The target is a ketosteroid isomerase-like protein from Streptosporangiales: MHPVITAFYRALQEADVEALVRLLHPEFEGRVAPGMPYGVGGVHRGPEDMLVNVWGVIARHYRTAPYAESCVAGPDGTFVVTGRYRGTAVATGRPYEAEFAHVLRLRDDRIVALHQYTDTAKWHEALAA

The starting binder is a nanobody, numbered sequentially along its chain: QVQLQESGGGLVQPGGSLRLSCAASGFTFGWSSMSWVRQAPGEGREWVSAIRVVFNKTYYADSVKGRFTIARDNVKNTLYLLMDSLKSDDTAVYYCARGRLTGIDLEDLDIWGQGTQVTVSS

Predicted structure:
Amino acid sequence: MHPVITAFYRALQEADVEALVRLLHPEFEGRVAPGMPYGVGGVHRGPEDMLVNVWGVIARHYRTAPYAESCVAGPDGTFVVTGRYRGTAVATGRPYEAEFAHVLRLRDDRIVALHQYTDTAKWHEALAA
Amino acid sequence: QVQLQESGGGLVQPGGSLRLSCAASGFTFGWSSMSWVRQAPGEGREWVSAIRVVFNKTYYADSVKGRFTIARDNVKNTLYLLMDSLKSDDTAVYYCARGRLTGIDLEDLDIWGQGTQVTVSS
Repeated sequence: MHPVITAFYRALQEADVEALVRLLHPEFEGRVAPGMPYGVGGVHRGPEDMLVNVWGVIARHYRTAPYAESCVAGPDGTFVVTGRYRGTAVATGRPYEAEFAHVLRLRDDRIVALHQYTDTAKWHEALAA
Repeated sequence: QVQLQESGGGLVQPGGSLRLSCAASGFTFGWSSMSWVRQAPGEGREWVSAIRVVFNKTYYADSVKGRFTIARDNVKNTLYLLMDSLKSDDTAVYYCARGRLTGIDLEDLDIWGQGTQVTVSS
């Protein structure tokens, strides 16, 4: 698996903001599954938007991390990573697991695009009392 | 192991100034998200100011904007709150706190200091 991608998942697992800032291209665009809770779904432009409005919001409500299970290299710096999120919802303490696919594009040894597909039903089910 | 320790509180007259310090240890300060929160006697906690260190961005409650300045020293791993034009309404215990990931709101704060008393009276 490409070293940048390995470092990216490690940084998310460790909540390593410094590493995440270094790994994201300044022109980064994140497309987050529209069905995600807390309004985090949709298009996020730039590293700050993704960190604050997606990962920061998710970290408020979940103790979770993505774990990569496979990586398929495509053309033009494109990679498809599949795996699952594992964690708990903070408010309920309920454990959950949600499969994902991340379509990543690298440029200049940084991640310039991420498109997340995930089993949003699992994210919502974890919040149920 | 992870610790935040506030200092610099005290008694000051209205219109006066104080500088609060928050010494951080046990984590990487230079990339953290840090907040100041205060609690007046008999009241709930009130968010005052925050900094997202990674973006060098500062945030202020309307009640303190223009009077308070949040600052940091990454070499000393120290957060500051510079308080000017103090009013009696600013009397409270002031806490520094660290947020999860980039979090700066009250519900994001996972590590807290012990607090330092600020009293503004004539």

All structures and binding changes described here are computed predictions, not experimental observations.

Problem. Is the binder carrying p.Val54Ile and p.Thr102Tyr predicted to bind worse than the starting design, our first reference?

Solution. Yes, far worse. In the reference, CDR2 Val54 touches target Val21, while CDR3 Thr102 rests against target Val17 and Leu51 and hydrogen-bonds to the Leu51 backbone. The candidate has no reliable pose. Tyrosine may be too bulky here, but neither substitution is tested alone.

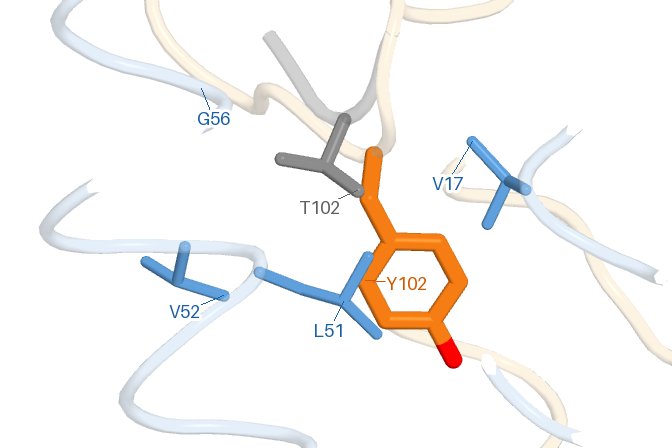
Binder p.Thr102Tyr, with the old side chain gray, the new one orange, and target Val17, Leu51, Val52 and Gly56 blue. Dashes in these pictures mark polar contacts in a single prediction; the text follows the consensus of the predictions, so the two can differ.

Problem. What would you expect p.Phe55Asn with p.Thr102Gly to do to binding, if anything?

Solution. They are predicted to weaken it greatly. CDR2 Phe55 lies against target Glu48 and Leu51, and Thr102 also meets that leucine. Shrinking both plausibly removes nonpolar contact, though the new placement is uncertain.

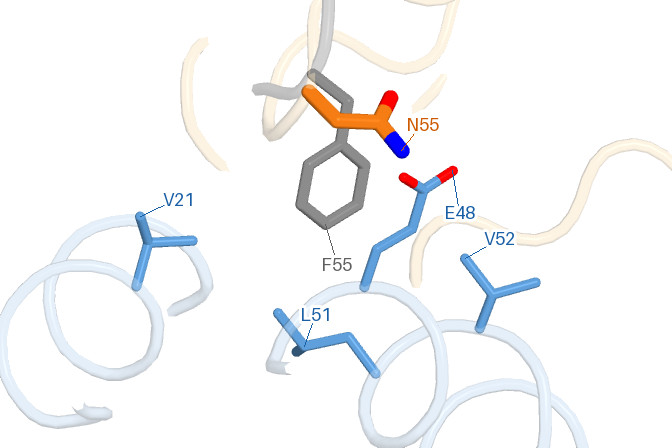
p.Phe55Asn, overlaid on the reference pose, with target Val21, Glu48, Leu51 and Val52.

Problem. True or false: p.Gly30Ser is predicted to favor binding.

Solution. True, and this candidate becomes the reference. Neither residue at this CDR1 position keeps a steady contact with the target, so the contacts do not explain the gain.

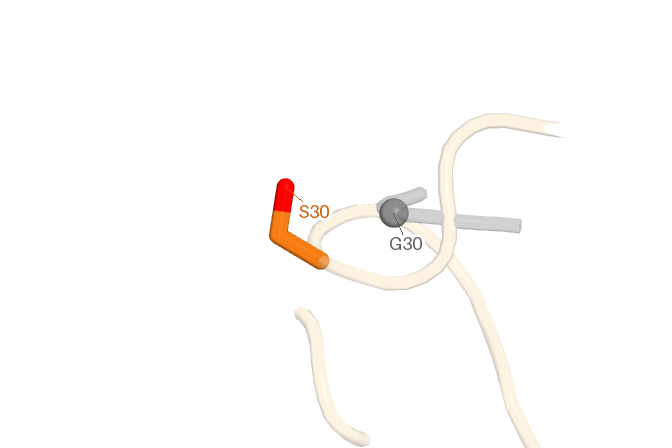
p.Gly30Ser, with no target residue near enough to draw.

Problem. Is the candidate with p.Lys57Tyr and p.Leu101Phe predicted to be the better binder?

Solution. No, it is predicted far worse. CDR2 Lys57 forms a salt bridge with target Glu48, and CDR3 Leu101 sits among target Ala15, Val17, Trp55 and Ala59. Tyrosine cannot keep that bridge, which may explain the loss, but no dependable structure confirms it.

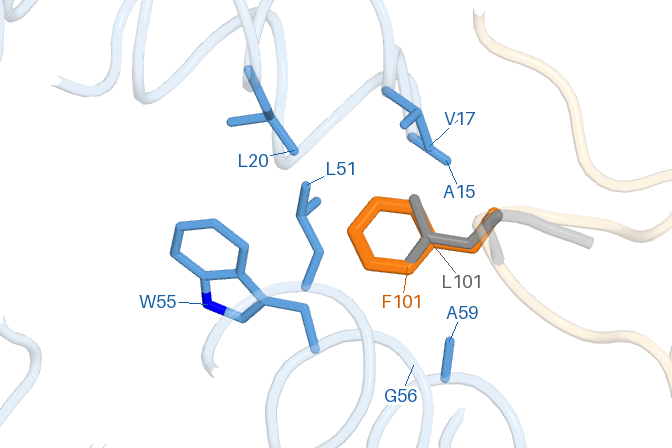
p.Leu101Phe among target Ala15, Val17, Leu20, Leu51, Trp55 and Ala59.

Problem. Is p.Arg100Lys predicted to bind worse than the reference?

Solution. Yes, far worse. CDR3 Arg100 lies against target Arg63 despite their like charges. Lysine keeps the charge yet yields no convincing pose, suggesting that arginine's flat guanidinium group, which can stack on another, matters here.

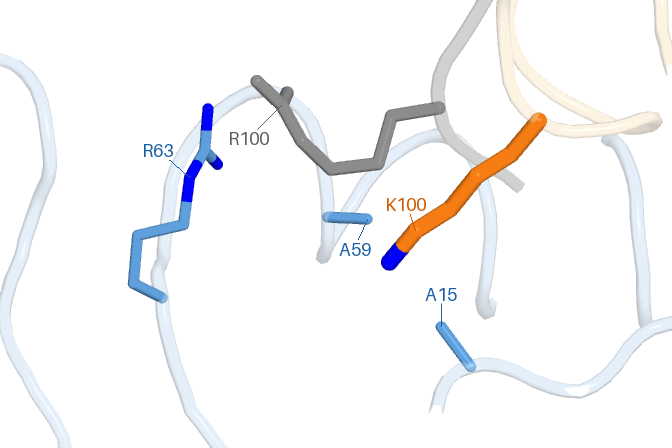
p.Arg100Lys, overlaid on the reference pose, with target Ala15, Ala59 and Arg63.

Problem. How would you expect p.Phe55His with p.Arg100Trp to affect binding?

Solution. The prediction is much weaker binding. A more polar ring replaces Phe55, which contacts target Glu48, Leu51 and Val52, and a bulky indole replaces the arginine beside target Arg63. The candidate cannot be placed reliably, and either substitution could be responsible.

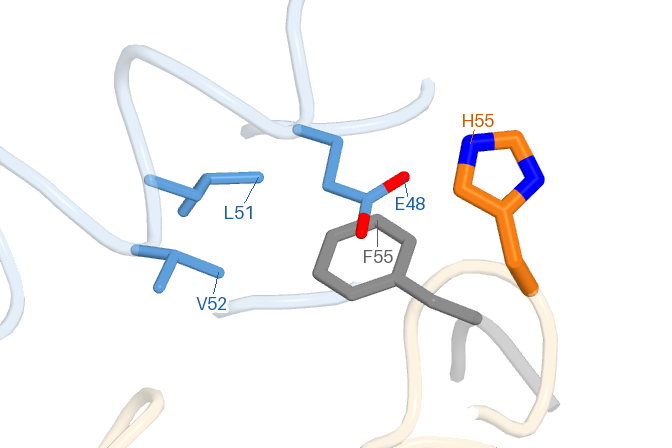
p.Phe55His, overlaid on the reference pose, with target Glu48, Leu51 and Val52.

Problem. True or false: p.Thr28Val with p.Leu101His is expected to favor binding.

Solution. False; the pair is predicted to disfavor it strongly. CDR1 Thr28 only grazes target Glu18, whereas Leu101 occupies the hydrophobic patch around target Val17 and Trp55. Polar histidine is therefore the likelier cause, though the new contacts are unknown.

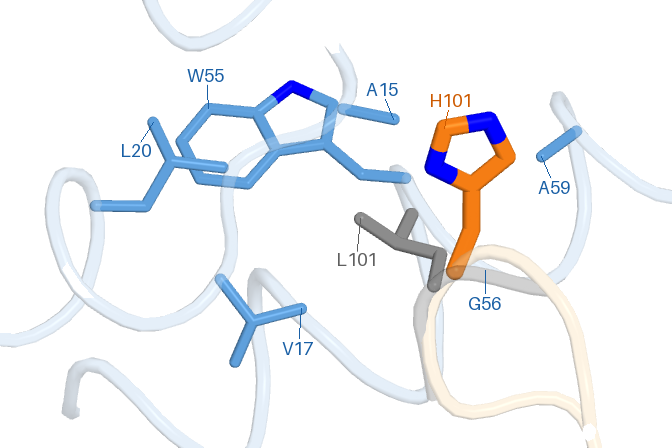
p.Leu101His, overlaid on the reference pose, with target Ala15, Val17, Leu20, Trp55 and Ala59.

Problem. Do p.Thr28Leu and p.Asp108Ser give the better predicted binder?

Solution. No, a far worse one. Thr28 is peripheral, but CDR3 Asp108 forms a salt bridge with target Arg60 that serine cannot replace. That loss may matter most, although the pose is too uncertain to tell.

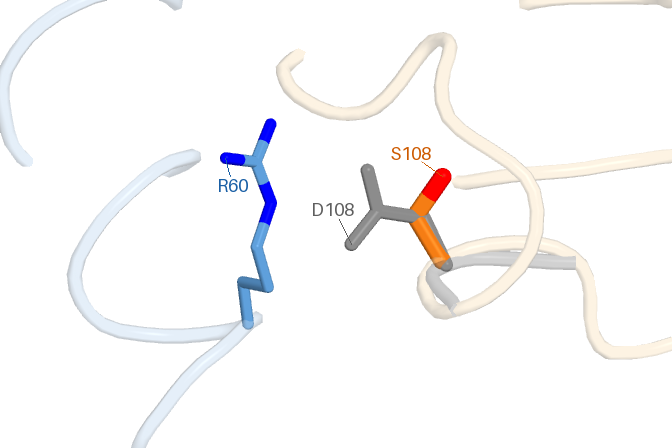
p.Asp108Ser, overlaid on the reference pose, with target Arg60.

Problem. Is the candidate with p.Trp31Thr and p.Leu101Met expected to bind worse than the reference?

Solution. Yes, far worse. CDR1 Trp31 hydrogen-bonds to target Glu18 and covers both it and target Val21. Threonine offers much less surface, and methionine is more flexible than the leucine in the hydrophobic patch. Either could contribute, and no trustworthy pose emerges.

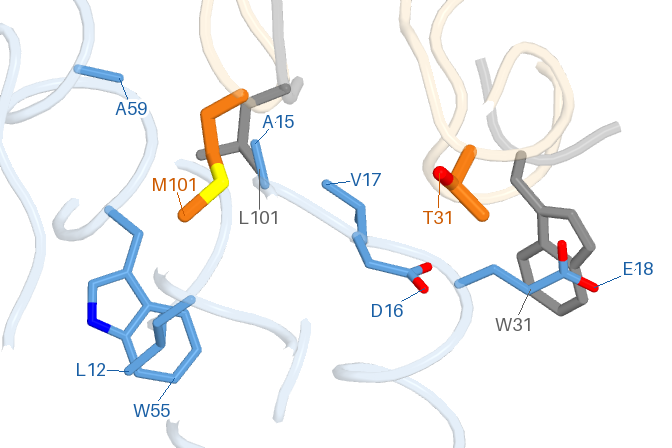
p.Trp31Thr and p.Leu101Met with target Ala15, Val17, Glu18, Trp55 and Ala59.

Problem. What, if anything, should p.Phe55Tyr with p.Arg100Glu do to binding?

Solution. They are predicted to weaken it severely. Tyrosine adds a hydroxyl to the ring beside target Glu48, Leu51 and Val52. Glutamate might seem a natural partner for target Arg63, but in this pairing the opposite charge does not secure a credible pose.

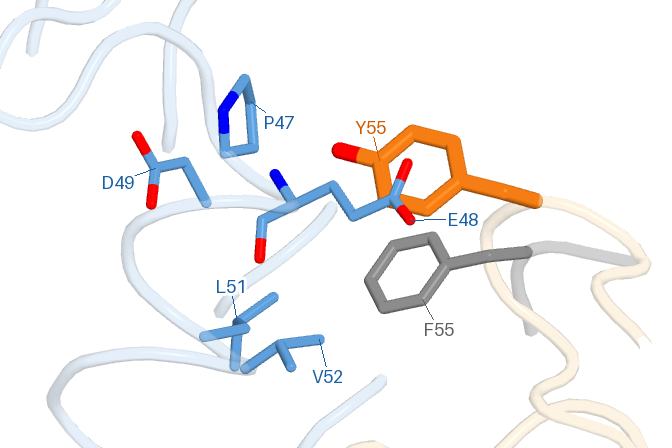
p.Phe55Tyr, overlaid on the reference pose, with target Glu48, Asp49, Leu51 and Val52.

Problem. True or false: p.Trp31Tyr with p.Thr102Leu is predicted to favor binding.

Solution. True, and both enter the reference. Tyr31 still covers target Glu18 and Val21, without tryptophan's hydrogen bond. Leu102 loses the hydrogen bond to the backbone of target Leu51 but touches both that residue and target Val17. Elsewhere, Phe55 loses target Leu51 and Val52, and Leu101 loses target Val17. Leucine's nonpolar surface may offset these losses, but the credit cannot be divided.

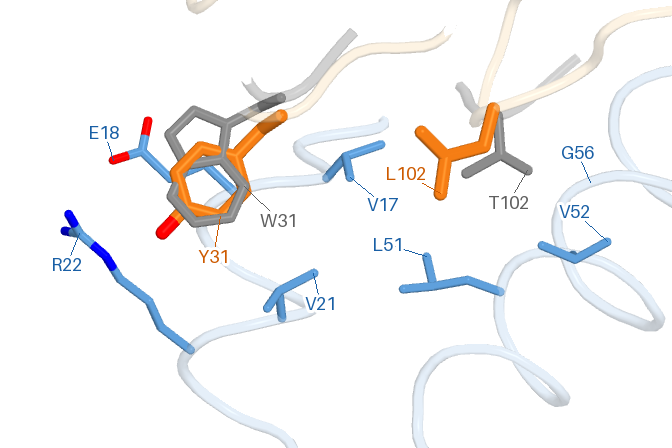
p.Trp31Tyr and p.Thr102Leu with target Val17, Glu18, Val21 and Leu51.

Problem. Is the candidate with p.Leu102Phe and p.Asp105Lys predicted to bind better?

Solution. No, far worse. CDR3 Asp105 forms a salt bridge with target Arg60, which lysine would be expected to repel. Phenylalanine may also crowd leucine's site against target Val17 and Leu51. Without a reliable structure, both remain inferences.

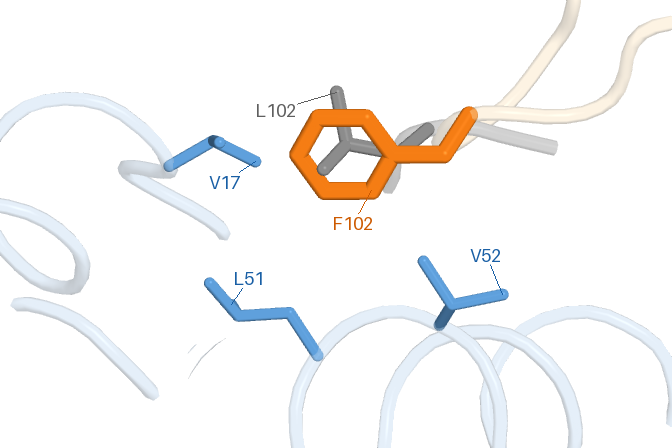
p.Leu102Phe with target Val17, Leu51 and Val52.

Problem. Is p.Ser30Gly predicted to bind worse than the reference?

Solution. No, about equally, and Ser30 stays. Position 30 again has no lasting target contact, although Leu101 picks up target Val17 and Trp55. Serine's earlier advantage seems to depend on the surrounding sequence.

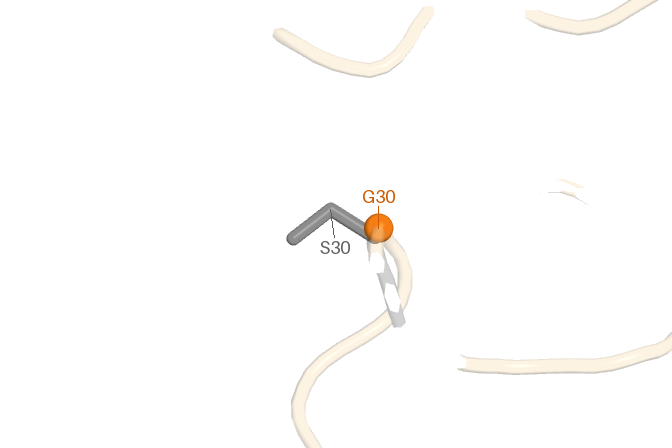
p.Ser30Gly, with no target residue within drawing range.

Problem. What would you expect p.Asp108Phe to do to binding strength?

Solution. It is predicted to weaken it. Phe108 leans on target Ala59 and Arg60 but forfeits the salt bridge. Binder Thr28 and Val54 gain contact with target Glu18 and Val21 respectively, while Arg100 stops pressing against target Arg63, and Glu107 against target Arg60. Added surface apparently does not make up for the charge.

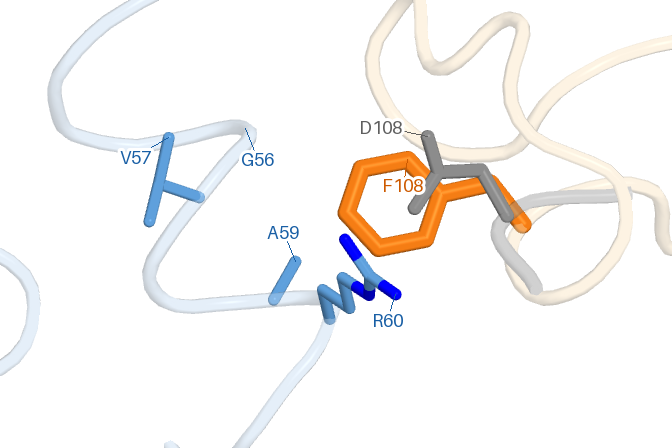
p.Asp108Phe with target Gly56, Val57, Ala59 and Arg60.

Problem. True or false: p.Phe55Tyr with p.Leu101His is expected to favor binding.

Solution. False; predicted binding is far poorer. In this reference, Phe55 touches target Glu48, and Leu101 touches target Ala15 and Ala59. Both substitutions add polarity to nonpolar side chains, a plausible cost, but neither is isolated and the pose is unresolved.

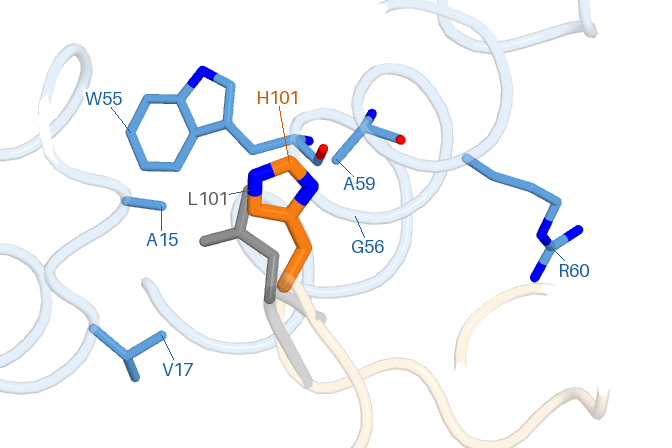
p.Leu101His, overlaid on the reference pose, with target Ala15, Val17, Trp55 and Ala59.

Problem. Is the candidate with p.Leu101Phe and p.Leu102Thr predicted to be the better binder?

Solution. Yes, and it becomes the reference. Phe101 keeps target Ala15 and Ala59 and also reaches Val17, Leu20, Leu51, Trp55 and Gly56. Thr102 recovers its hydrogen bond to the backbone of target Leu51 and touches target Leu51 and Val52. Phe55 regains those same residues, and Val54 meets target Val17. The new ring probably fills the hydrophobic patch more completely, though the substitutions arrive together. Its earlier poor showing came with Tyr57 and Trp31 in the binder, so context evidently matters.

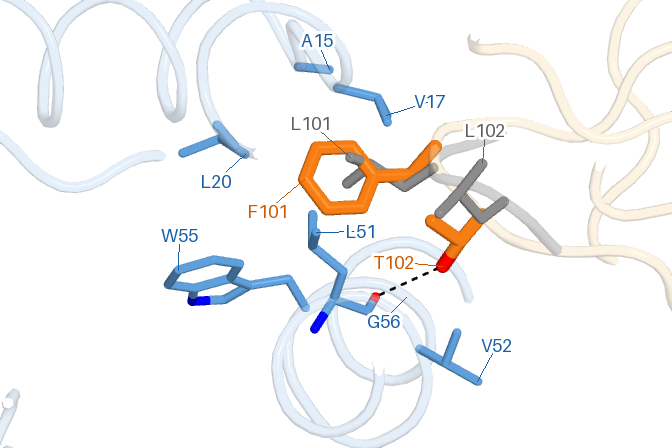
p.Leu101Phe and p.Leu102Thr with target Ala15, Val17, Leu20, Leu51, Val52 and Trp55.

Problem. Is the candidate with p.Arg52Tyr and p.Lys57His predicted to bind worse than the reference?

Solution. Yes, far worse. In CDR2, Tyr52 touches target Val52 as arginine does, while His57 stays against target Glu48 with a hydrogen bond in place of the salt bridge. Asp105 adds close contact with target Arg60, and Val54 loses target Val17. The missing charge pair is a plausible cause, although Tyr52 may contribute.

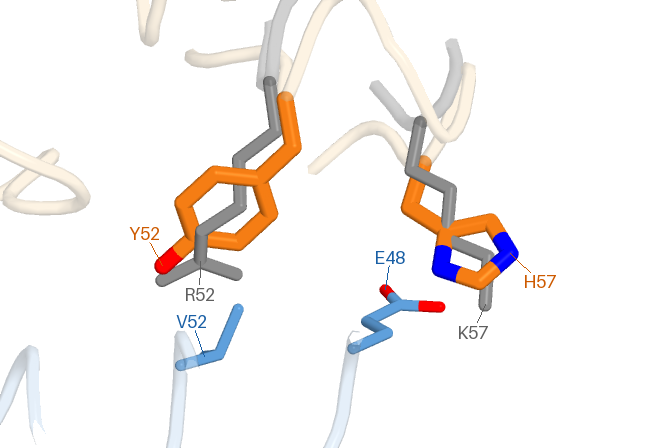
p.Arg52Tyr and p.Lys57His with target Glu48 and Val52.

The best design overall carries p.Gly30Ser, p.Trp31Tyr and p.Leu101Phe. It has a confidently modelled interface and is predicted to bind far better than the start.

Its sequence is: QVQLQESGGGLVQPGGSLRLSCAASGFTFSYSSMSWVRQAPGEGREWVSAIRVVFNKTYYADSVKGRFTIARDNVKNTLYLLMDSLKSDDTAVYYCARGRFTGIDLEDLDIWGQGTQVTVSS

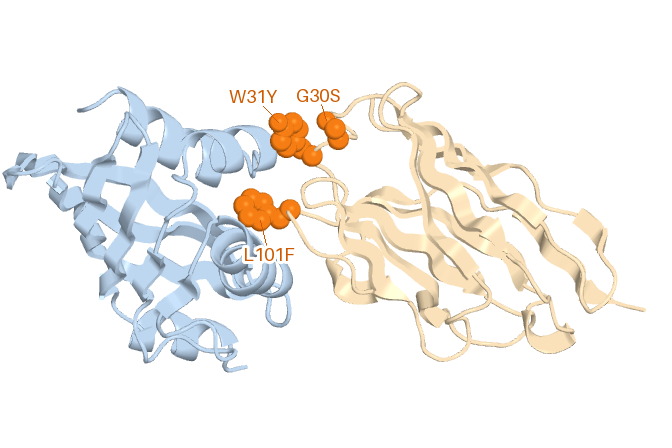
The final complex, with the target pale blue, the binder pale orange and side chains differing from the start as orange spheres.

The predictions favor a binder that covers the target's hydrophobic helical surface and pairs with the charges beside it. At the center, they favor phenylalanine at binder position 101, against target Val17, Leu20, Leu51 and Trp55. Next to it, Thr102 hydrogen-bonds to the target backbone, although leucine also serves there alongside Tyr31 and Leu101. Aromatic side chains at binder positions 31 and 55 extend the coverage, supported by Arg52 and Val54. Any benefit of Ser30 depends on context.

Around this core, the predictions favor keeping Lys57 opposite target Glu48, the acidic Asp105, Glu107 and Asp108 around target Arg60, and Arg100 against target Arg63. They directly disfavor lysine at binder position 100 and phenylalanine at 108. More tentatively, since the evidence comes from paired substitutions, they argue against histidine at 101, glycine or aromatic rings at 102, polar replacements at 55, a small residue at 31, and giving up the salt bridges at 57 or 105.